# Substitutions in a nanobody designed against an antibiotic biosynthesis monooxygenase

The starting design was a 123-residue nanobody (VHH) modelled against a largely helical surface of an antibiotic biosynthesis monooxygenase from Pseudomonadota. Residues are numbered sequentially along each chain, not by an antibody scheme.

Target sequence: MIVLIGHFRLPADNVEAARAPITSVVSATRLEAGCVKYAYAEDPDDAGLFHVSEVWTDKASLDAHFASAHMKQWQADRQVLGMLDREITAYTTSSAEKL

Starting nanobody: QVQLVESGGGLVQAGGSLRLSCTASGRTDSIIAYAWFRQAPGKERDRVSAINKFSDLTWYHDSVKGRFTISRDNAKNTVYLQMNSLKPEDTAVYYCAAVAPSSPGSDPVYNYWGQGTQVTVSS

CDR2 lay along the target helix from Lys72 to Leu81, with binder Asn52 hydrogen-bonded to target Asp77 and binder Leu57 against target Val80 and Leu81. CDR1 and framework Arg47 met the same helix. CDR3 gathered around target Gln79 and reached outward to target Phe66 and Arg86.

All structures here, and every gain, loss or tie, were computed rather than measured. Each mutant was compared with the parent sequence, meaning the best design up to that point.

## 1. P108S

P108S ranked about level with the parent sequence. The CDR3 proline had rested on target Gln75, Arg78 and Gln79, whereas serine made no stable contact. Binder Trp59 gained a hydrogen bond to target Asn14. The proline seemed dispensable, but the starting design remained the parent sequence.

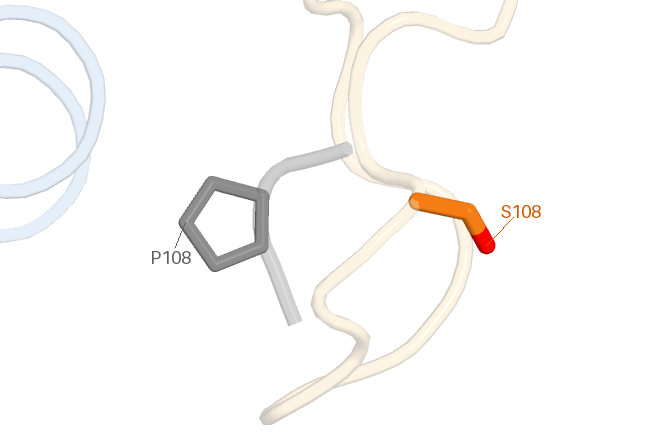
P108S, with the old binder overlaid on the new pose and no target residue near enough to draw; close-ups show old side chains gray, new ones orange and target residues blue. These views use one predicted model apiece and draw its polar contacts as dashes; the description keeps to bonds found in a majority of the models.

## 2. D107L

The D107L mutant ranked worse. Asp107 in CDR3 had formed a salt bridge with target Arg86, and with leucine the complex could not be modelled confidently. Losing the charge pair was the likely cause.

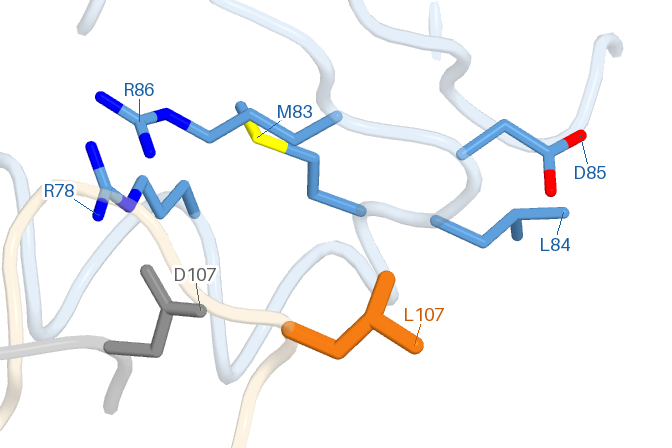
D107L overlaid on the parent pose, near target Arg78, Met83 and Arg86.

## 3. P104L + S106D + P108A

Combining P104L + S106D + P108A left the ranking essentially unchanged. Within CDR3, Leu104 kept the contact with target Phe66 but lost Ala67, and Asp106 gave up a backbone hydrogen bond to target Gln75. Ala108 touched target Gln79 and bonded to it through the backbone. Gains and losses may have cancelled, and none was retained.

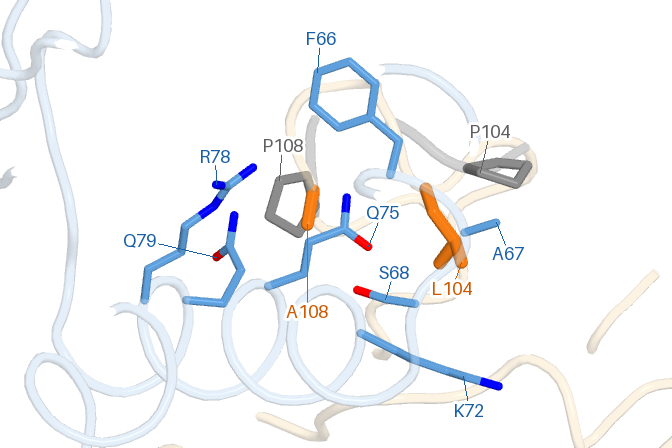
P104L and P108A beside target Phe66, Ala67, Gln75, Arg78 and Gln79.

## 4. V99A

V99A ranked better and became the parent sequence. Like valine, the CDR3 alanine sat against target Gln79, but that glutamine now also met binder Ala33 and the backbone of binder Val109. The Trp59 bond to target Asn14 appeared, while binder Ile32 lost target Lys72 and binder Ser106 lost its bond to target Gln75. The smaller side chain probably let the loops close around Gln79.

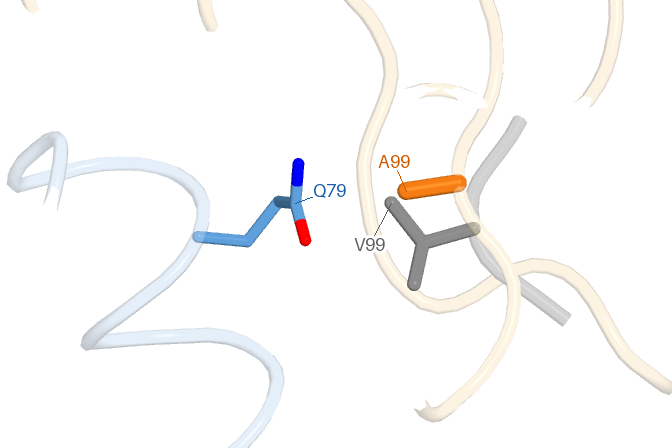
V99A next to target Gln79.

## 5. I51F

With I51F, the design ranked far worse. Ile51 in CDR2 had only grazed target Val80, and the mutant gave no reliable pose. So marginal a contact did not explain the loss, although a rigid aromatic ring may have disturbed the nanobody's own packing.

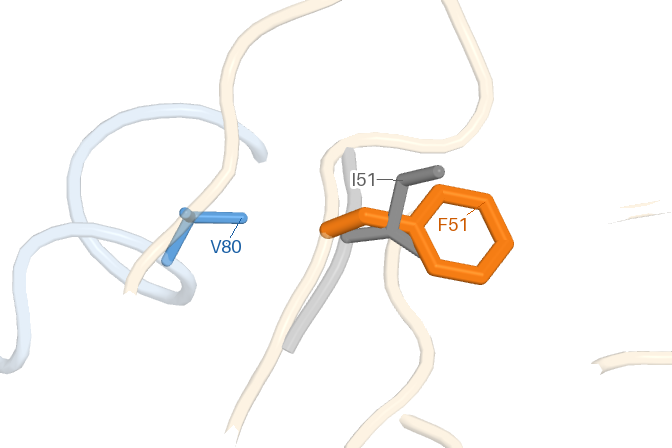
I51F near target Val80.

## 6. F54R

F54R ranked worse than the parent sequence. The CDR2 phenylalanine had lain against target Ala76, while arginine found no lasting partner. A flexible, charged chain was presumably a poor replacement for a ring covering this small nonpolar patch.

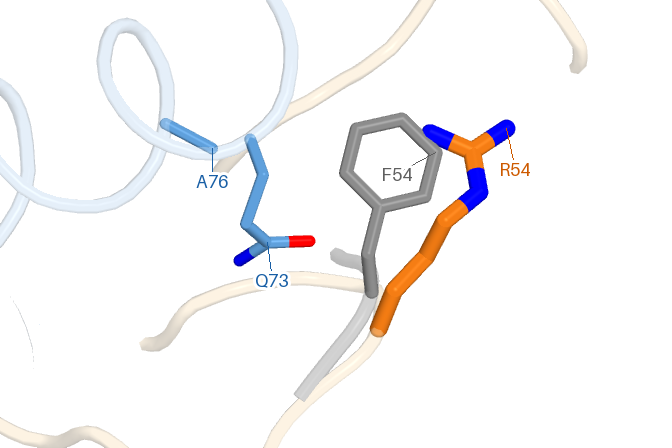
F54R beside target Gln73 and Ala76.

## 7. A99N

The A99N substitution ranked far worse. Alanine had fitted against target Gln79, but asparagine yielded no dependable model of the complex. Together with the advantage of alanine over valine, this suggested little room at position 99.

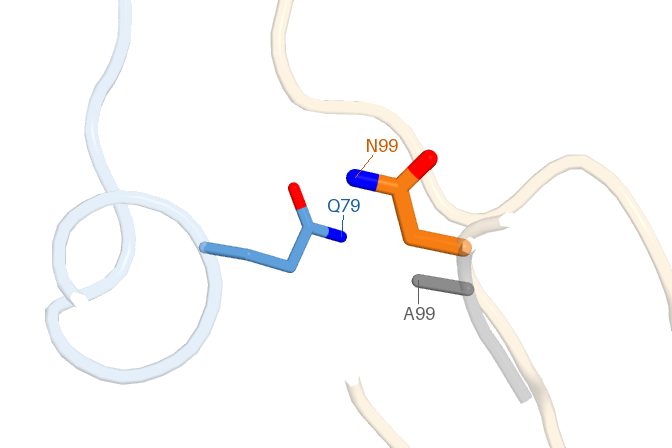
A99N next to target Gln79.

## 8. N52S

N52S ranked far better and was carried forward with V99A. Serine kept the hydrogen bond that asparagine had made to target Asp77. Nearby in CDR2, Ser55 gained its own bond to Asp77 and a contact with target Gln73, and binder Phe54 shifted from target Ala76 to Gln73. The shorter side chain apparently let the loop settle with its hydroxyls around the carboxylate.

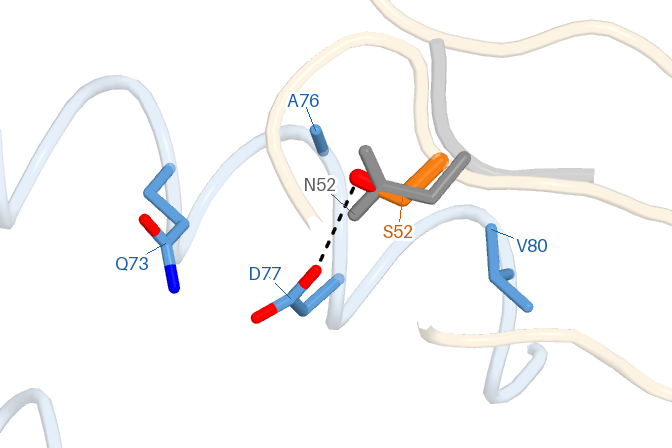
N52S among target Gln73, Ala76, Asp77 and Val80.

## 9. I51D

I51D ranked neither better nor worse, and was not kept. Aspartate, like isoleucine, scarcely reached target Val80. Since a charge was tolerated here, the earlier trouble with phenylalanine more likely reflected its bulk or shape than a need for isoleucine.

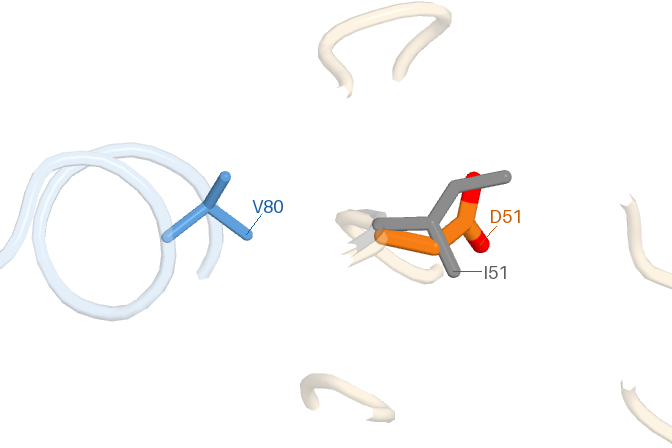
I51D near target Val80.

## 10. L57E + S102N + P108L

The triple mutant L57E + S102N + P108L ranked far worse, and no trustworthy pose emerged. Binder Leu57 had covered target Pro21, Asp77, Val80 and Leu81. In CDR3, Ser102 had only brushed target Gln79, and Pro108 had touched Gln79 and Met83. Placing glutamate in a mostly hydrophobic site beside an aspartate was a plausible cause, though it was not tested alone.

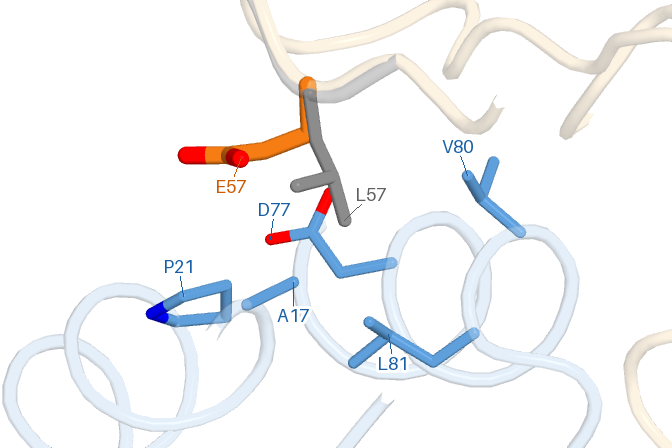
L57E overlaid on the parent pose, with target Pro21, Asp77, Val80 and Leu81.

## 11. I51Q + G105F + P108S

I51Q + G105F + P108S ranked better, and all three entered the parent sequence. Gly105 in CDR3 had hardly touched target Arg86, whereas Phe105 lay against target Phe66. Binder Pro104 gained a backbone hydrogen bond to target Arg78. Ser108 kept target Gln79 but lost Met83, and Gln51 stayed peripheral. The aromatic pairing offered an attractive explanation, but the credit belonged to the set.

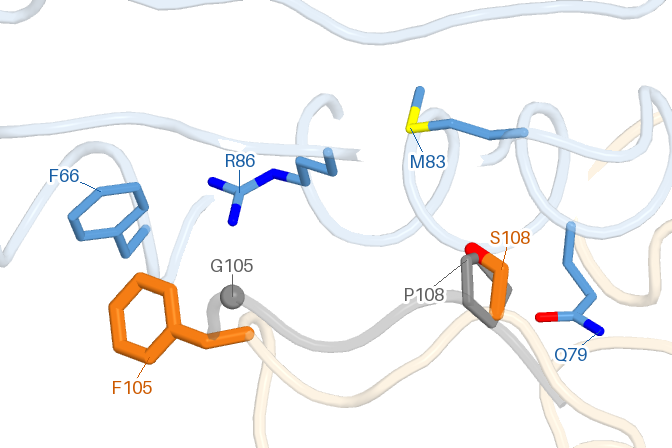
G105F and P108S with target Phe66, Gln79, Met83 and Arg86.

## 12. A33Q

A33Q ranked far worse. The CDR1 alanine had touched target Gln79, and glutamine extended to Val80 as well. Binder Ala99 lost its contact with Gln79, while binder Pro104 gained one with target Phe66. The new amide may have been partly buried without a hydrogen-bonding partner.

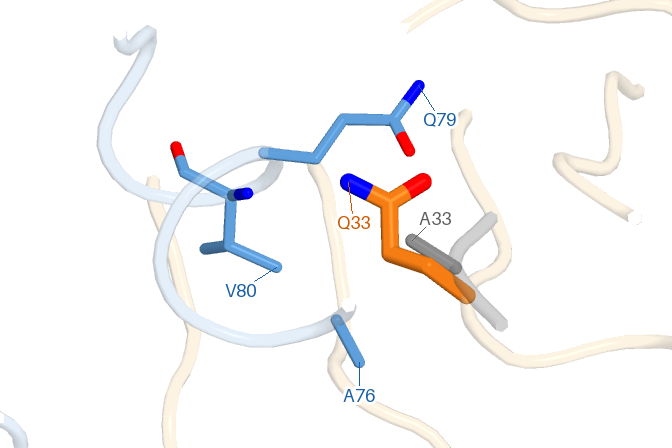
A33Q beside target Ala76, Gln79 and Val80.

## 13. S55A

Removing a hydroxyl with S55A gave a mutant that ranked far worse. Ser55 had touched target Gln73 and bonded to Asp77, and alanine barely reached either. Binder Ser52 also lost its bond to Asp77, suggesting that the serines worked together. A new backbone bond from binder Phe105 to target Arg86 did not compensate.

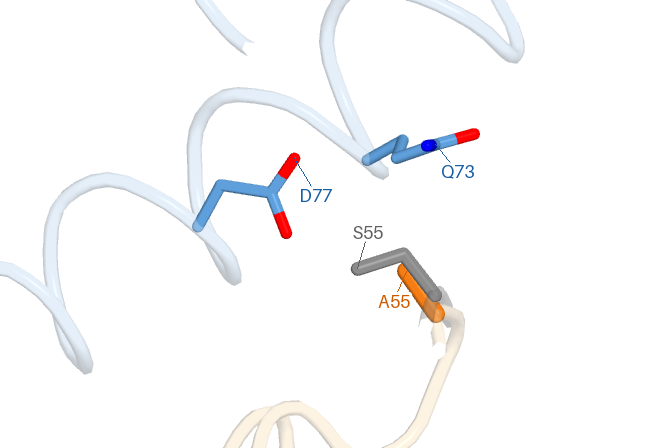
S55A beside target Gln73 and Asp77.

## 14. I32V + L57F + F105L

Together, I32V + L57F + F105L ranked far worse. Val32 in CDR1 kept target Ala76 but lost Gln75 and Gln79, and Leu105 left target Phe66 for Arg86. Binder Tyr110 also lost target Gln79. Phe57 added target Ala17 to the old leucine contacts, and binder Phe54 gained a backbone bond to target Gln73. Thinner packing at Gln79 and Phe66 may have outweighed these gains, but no substitution could be singled out.

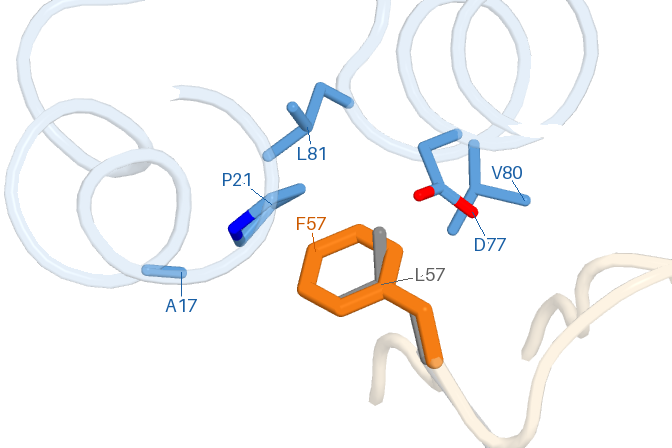
L57F among target Ala17, Pro21, Asp77, Val80 and Leu81.

## 15. S55R

The S55R mutant ranked worse. Arginine replaced the serine's hydrogen bond to target Asp77 with a salt bridge and reached target Ser24, but lost Gln73. As with alanine here, binder Ser52 no longer bonded to Asp77. The charge pair seemed a poor trade for the cooperating serines.

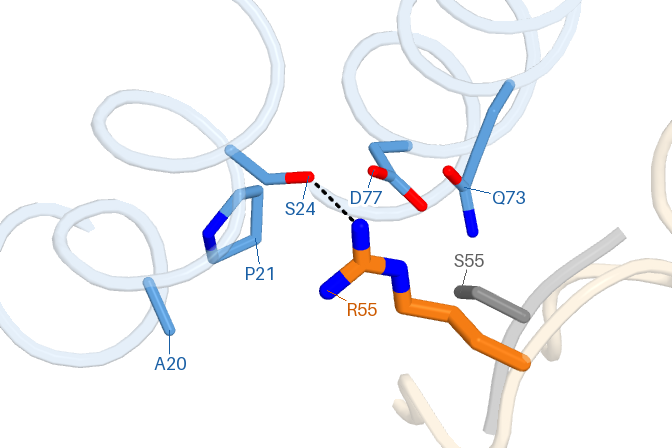
S55R with target Ser24, Gln73 and Asp77.

## 16. S52G + P104V + F105R

S52G + P104V + F105R ranked far worse than the parent sequence. Gly52 lost the serine's contact with target Ala76 and its bond to Asp77, and binder Phe54 and Ser55 both left target Gln73. Val104 kept the backbone bond to target Arg78 and added Gln75. Arg105 abandoned target Phe66 and only skimmed the like-charged Arg86. Damage in either loop could have accounted for the fall.

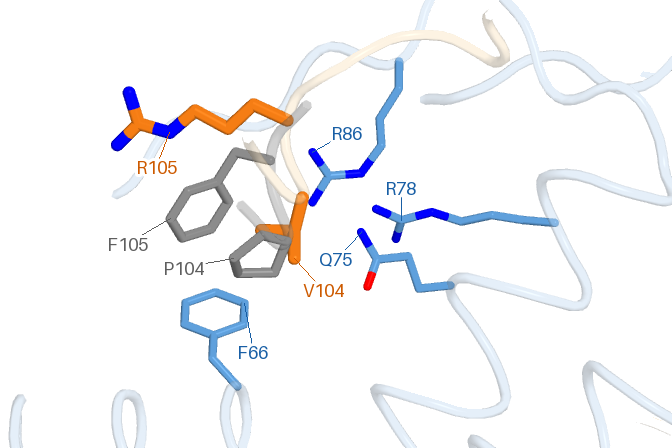
P104V and F105R with target Phe66, Gln75, Arg78 and Arg86.

## 17. Q51I + F54L + S108E

The combination Q51I + F54L + S108E ranked worse. Position 51 remained marginal, and Leu54 kept the phenylalanine's contacts with target Lys72, Gln73 and Ala76. The clearest change was that Glu108 barely reached target Gln79, where serine had packed. The contacts did not establish which substitution was responsible.

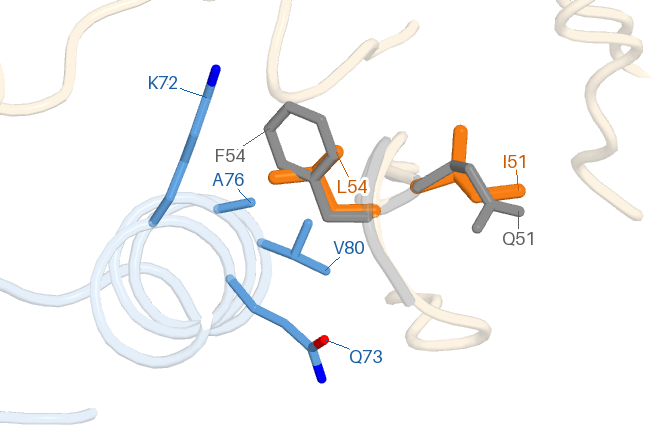
Q51I and F54L with target Lys72, Gln73, Ala76 and Val80.

## 18. A33L

A33L ranked about the same, so alanine stayed. Leucine spread from target Gln79 onto Ala76 and Val80. Binder Pro101 and Pro104 gained target Gln75 and Phe66, respectively, but binder Ala99 and Tyr110 lost target Gln79. Because leucine was tolerated, glutamine had probably suffered here from polarity more than size.

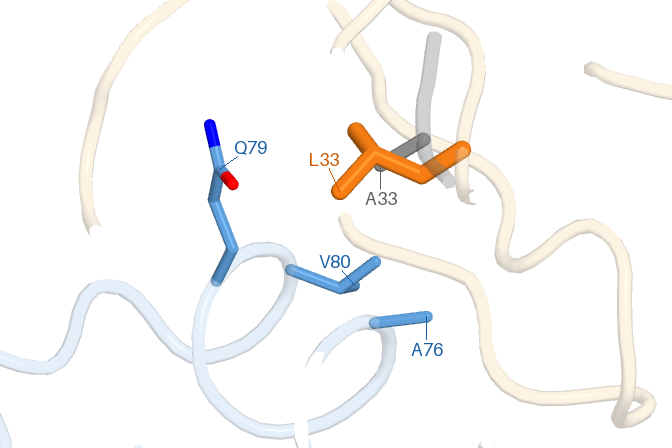
A33L beside target Ala76, Gln79 and Val80.

## 19. S52K

With S52K, the mutant ranked far worse. Serine had nestled against target Ala76 while bonding to Asp77, and lysine gave no credible pose. Despite its complementary charge, lysine was probably too long for a site where serine had already outranked asparagine.

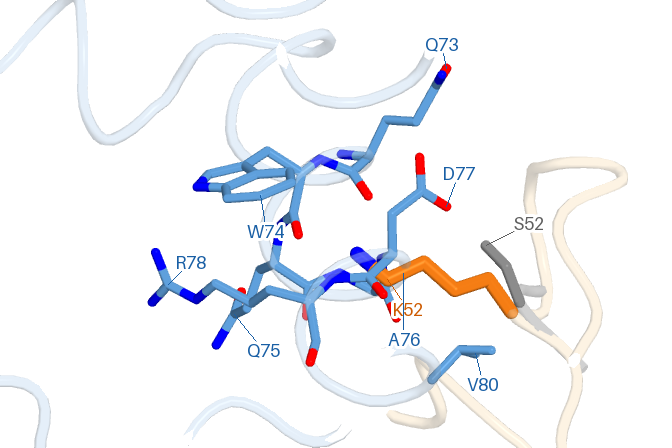
S52K overlaid on the parent pose, near target Gln73, Ala76, Asp77 and Val80.

## The final design and what the target favors

The best design was mutant 11, carrying I51Q + N52S + V99A + G105F + P108S. It ranked far better than the start, and its interface was predicted with confidence.

Final nanobody: QVQLVESGGGLVQAGGSLRLSCTASGRTDSIIAYAWFRQAPGKERDRVSAQSKFSDLTWYHDSVKGRFTISRDNAKNTVYLQMNSLKPEDTAVYYCAAAAPSSPFSDSVYNYWGQGTQVTVSS

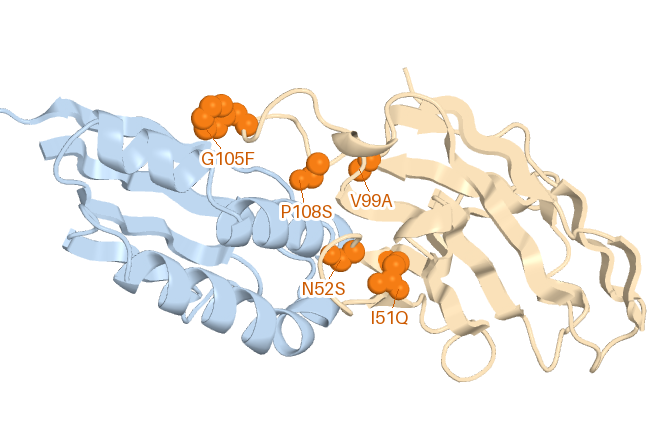
The final complex, with the target pale blue, the binder pale orange and side chains differing from the start as orange spheres.

The predictions favored small hydroxyl side chains at binder positions 52 and 55, both bonding to target Asp77. Around target Gln79, they favored alanine at binder position 99 and a nonpolar residue at 33, supported by Ile32, Ser108, Tyr110 and the Val109 backbone.

Hydrophobic contacts flanked these sites: binder Phe54 over target Lys72, Gln73 and Ala76, binder Leu57 against target Pro21, Val80 and Leu81, and binder Phe105 against target Phe66. Evidence for positions 57 and 105 came only from combined substitutions. Aspartate was preferred to leucine at binder position 107, although its initial salt bridge was not among the final contacts.

The predictions argued against long basic side chains at binder positions 52, 54 and 55, loss of the Ser55 hydroxyl, amides at 33 and 99, and phenylalanine at 51. Overall, they favored small residues that let the loops sit close to the helix over larger ones that merely reached more of it.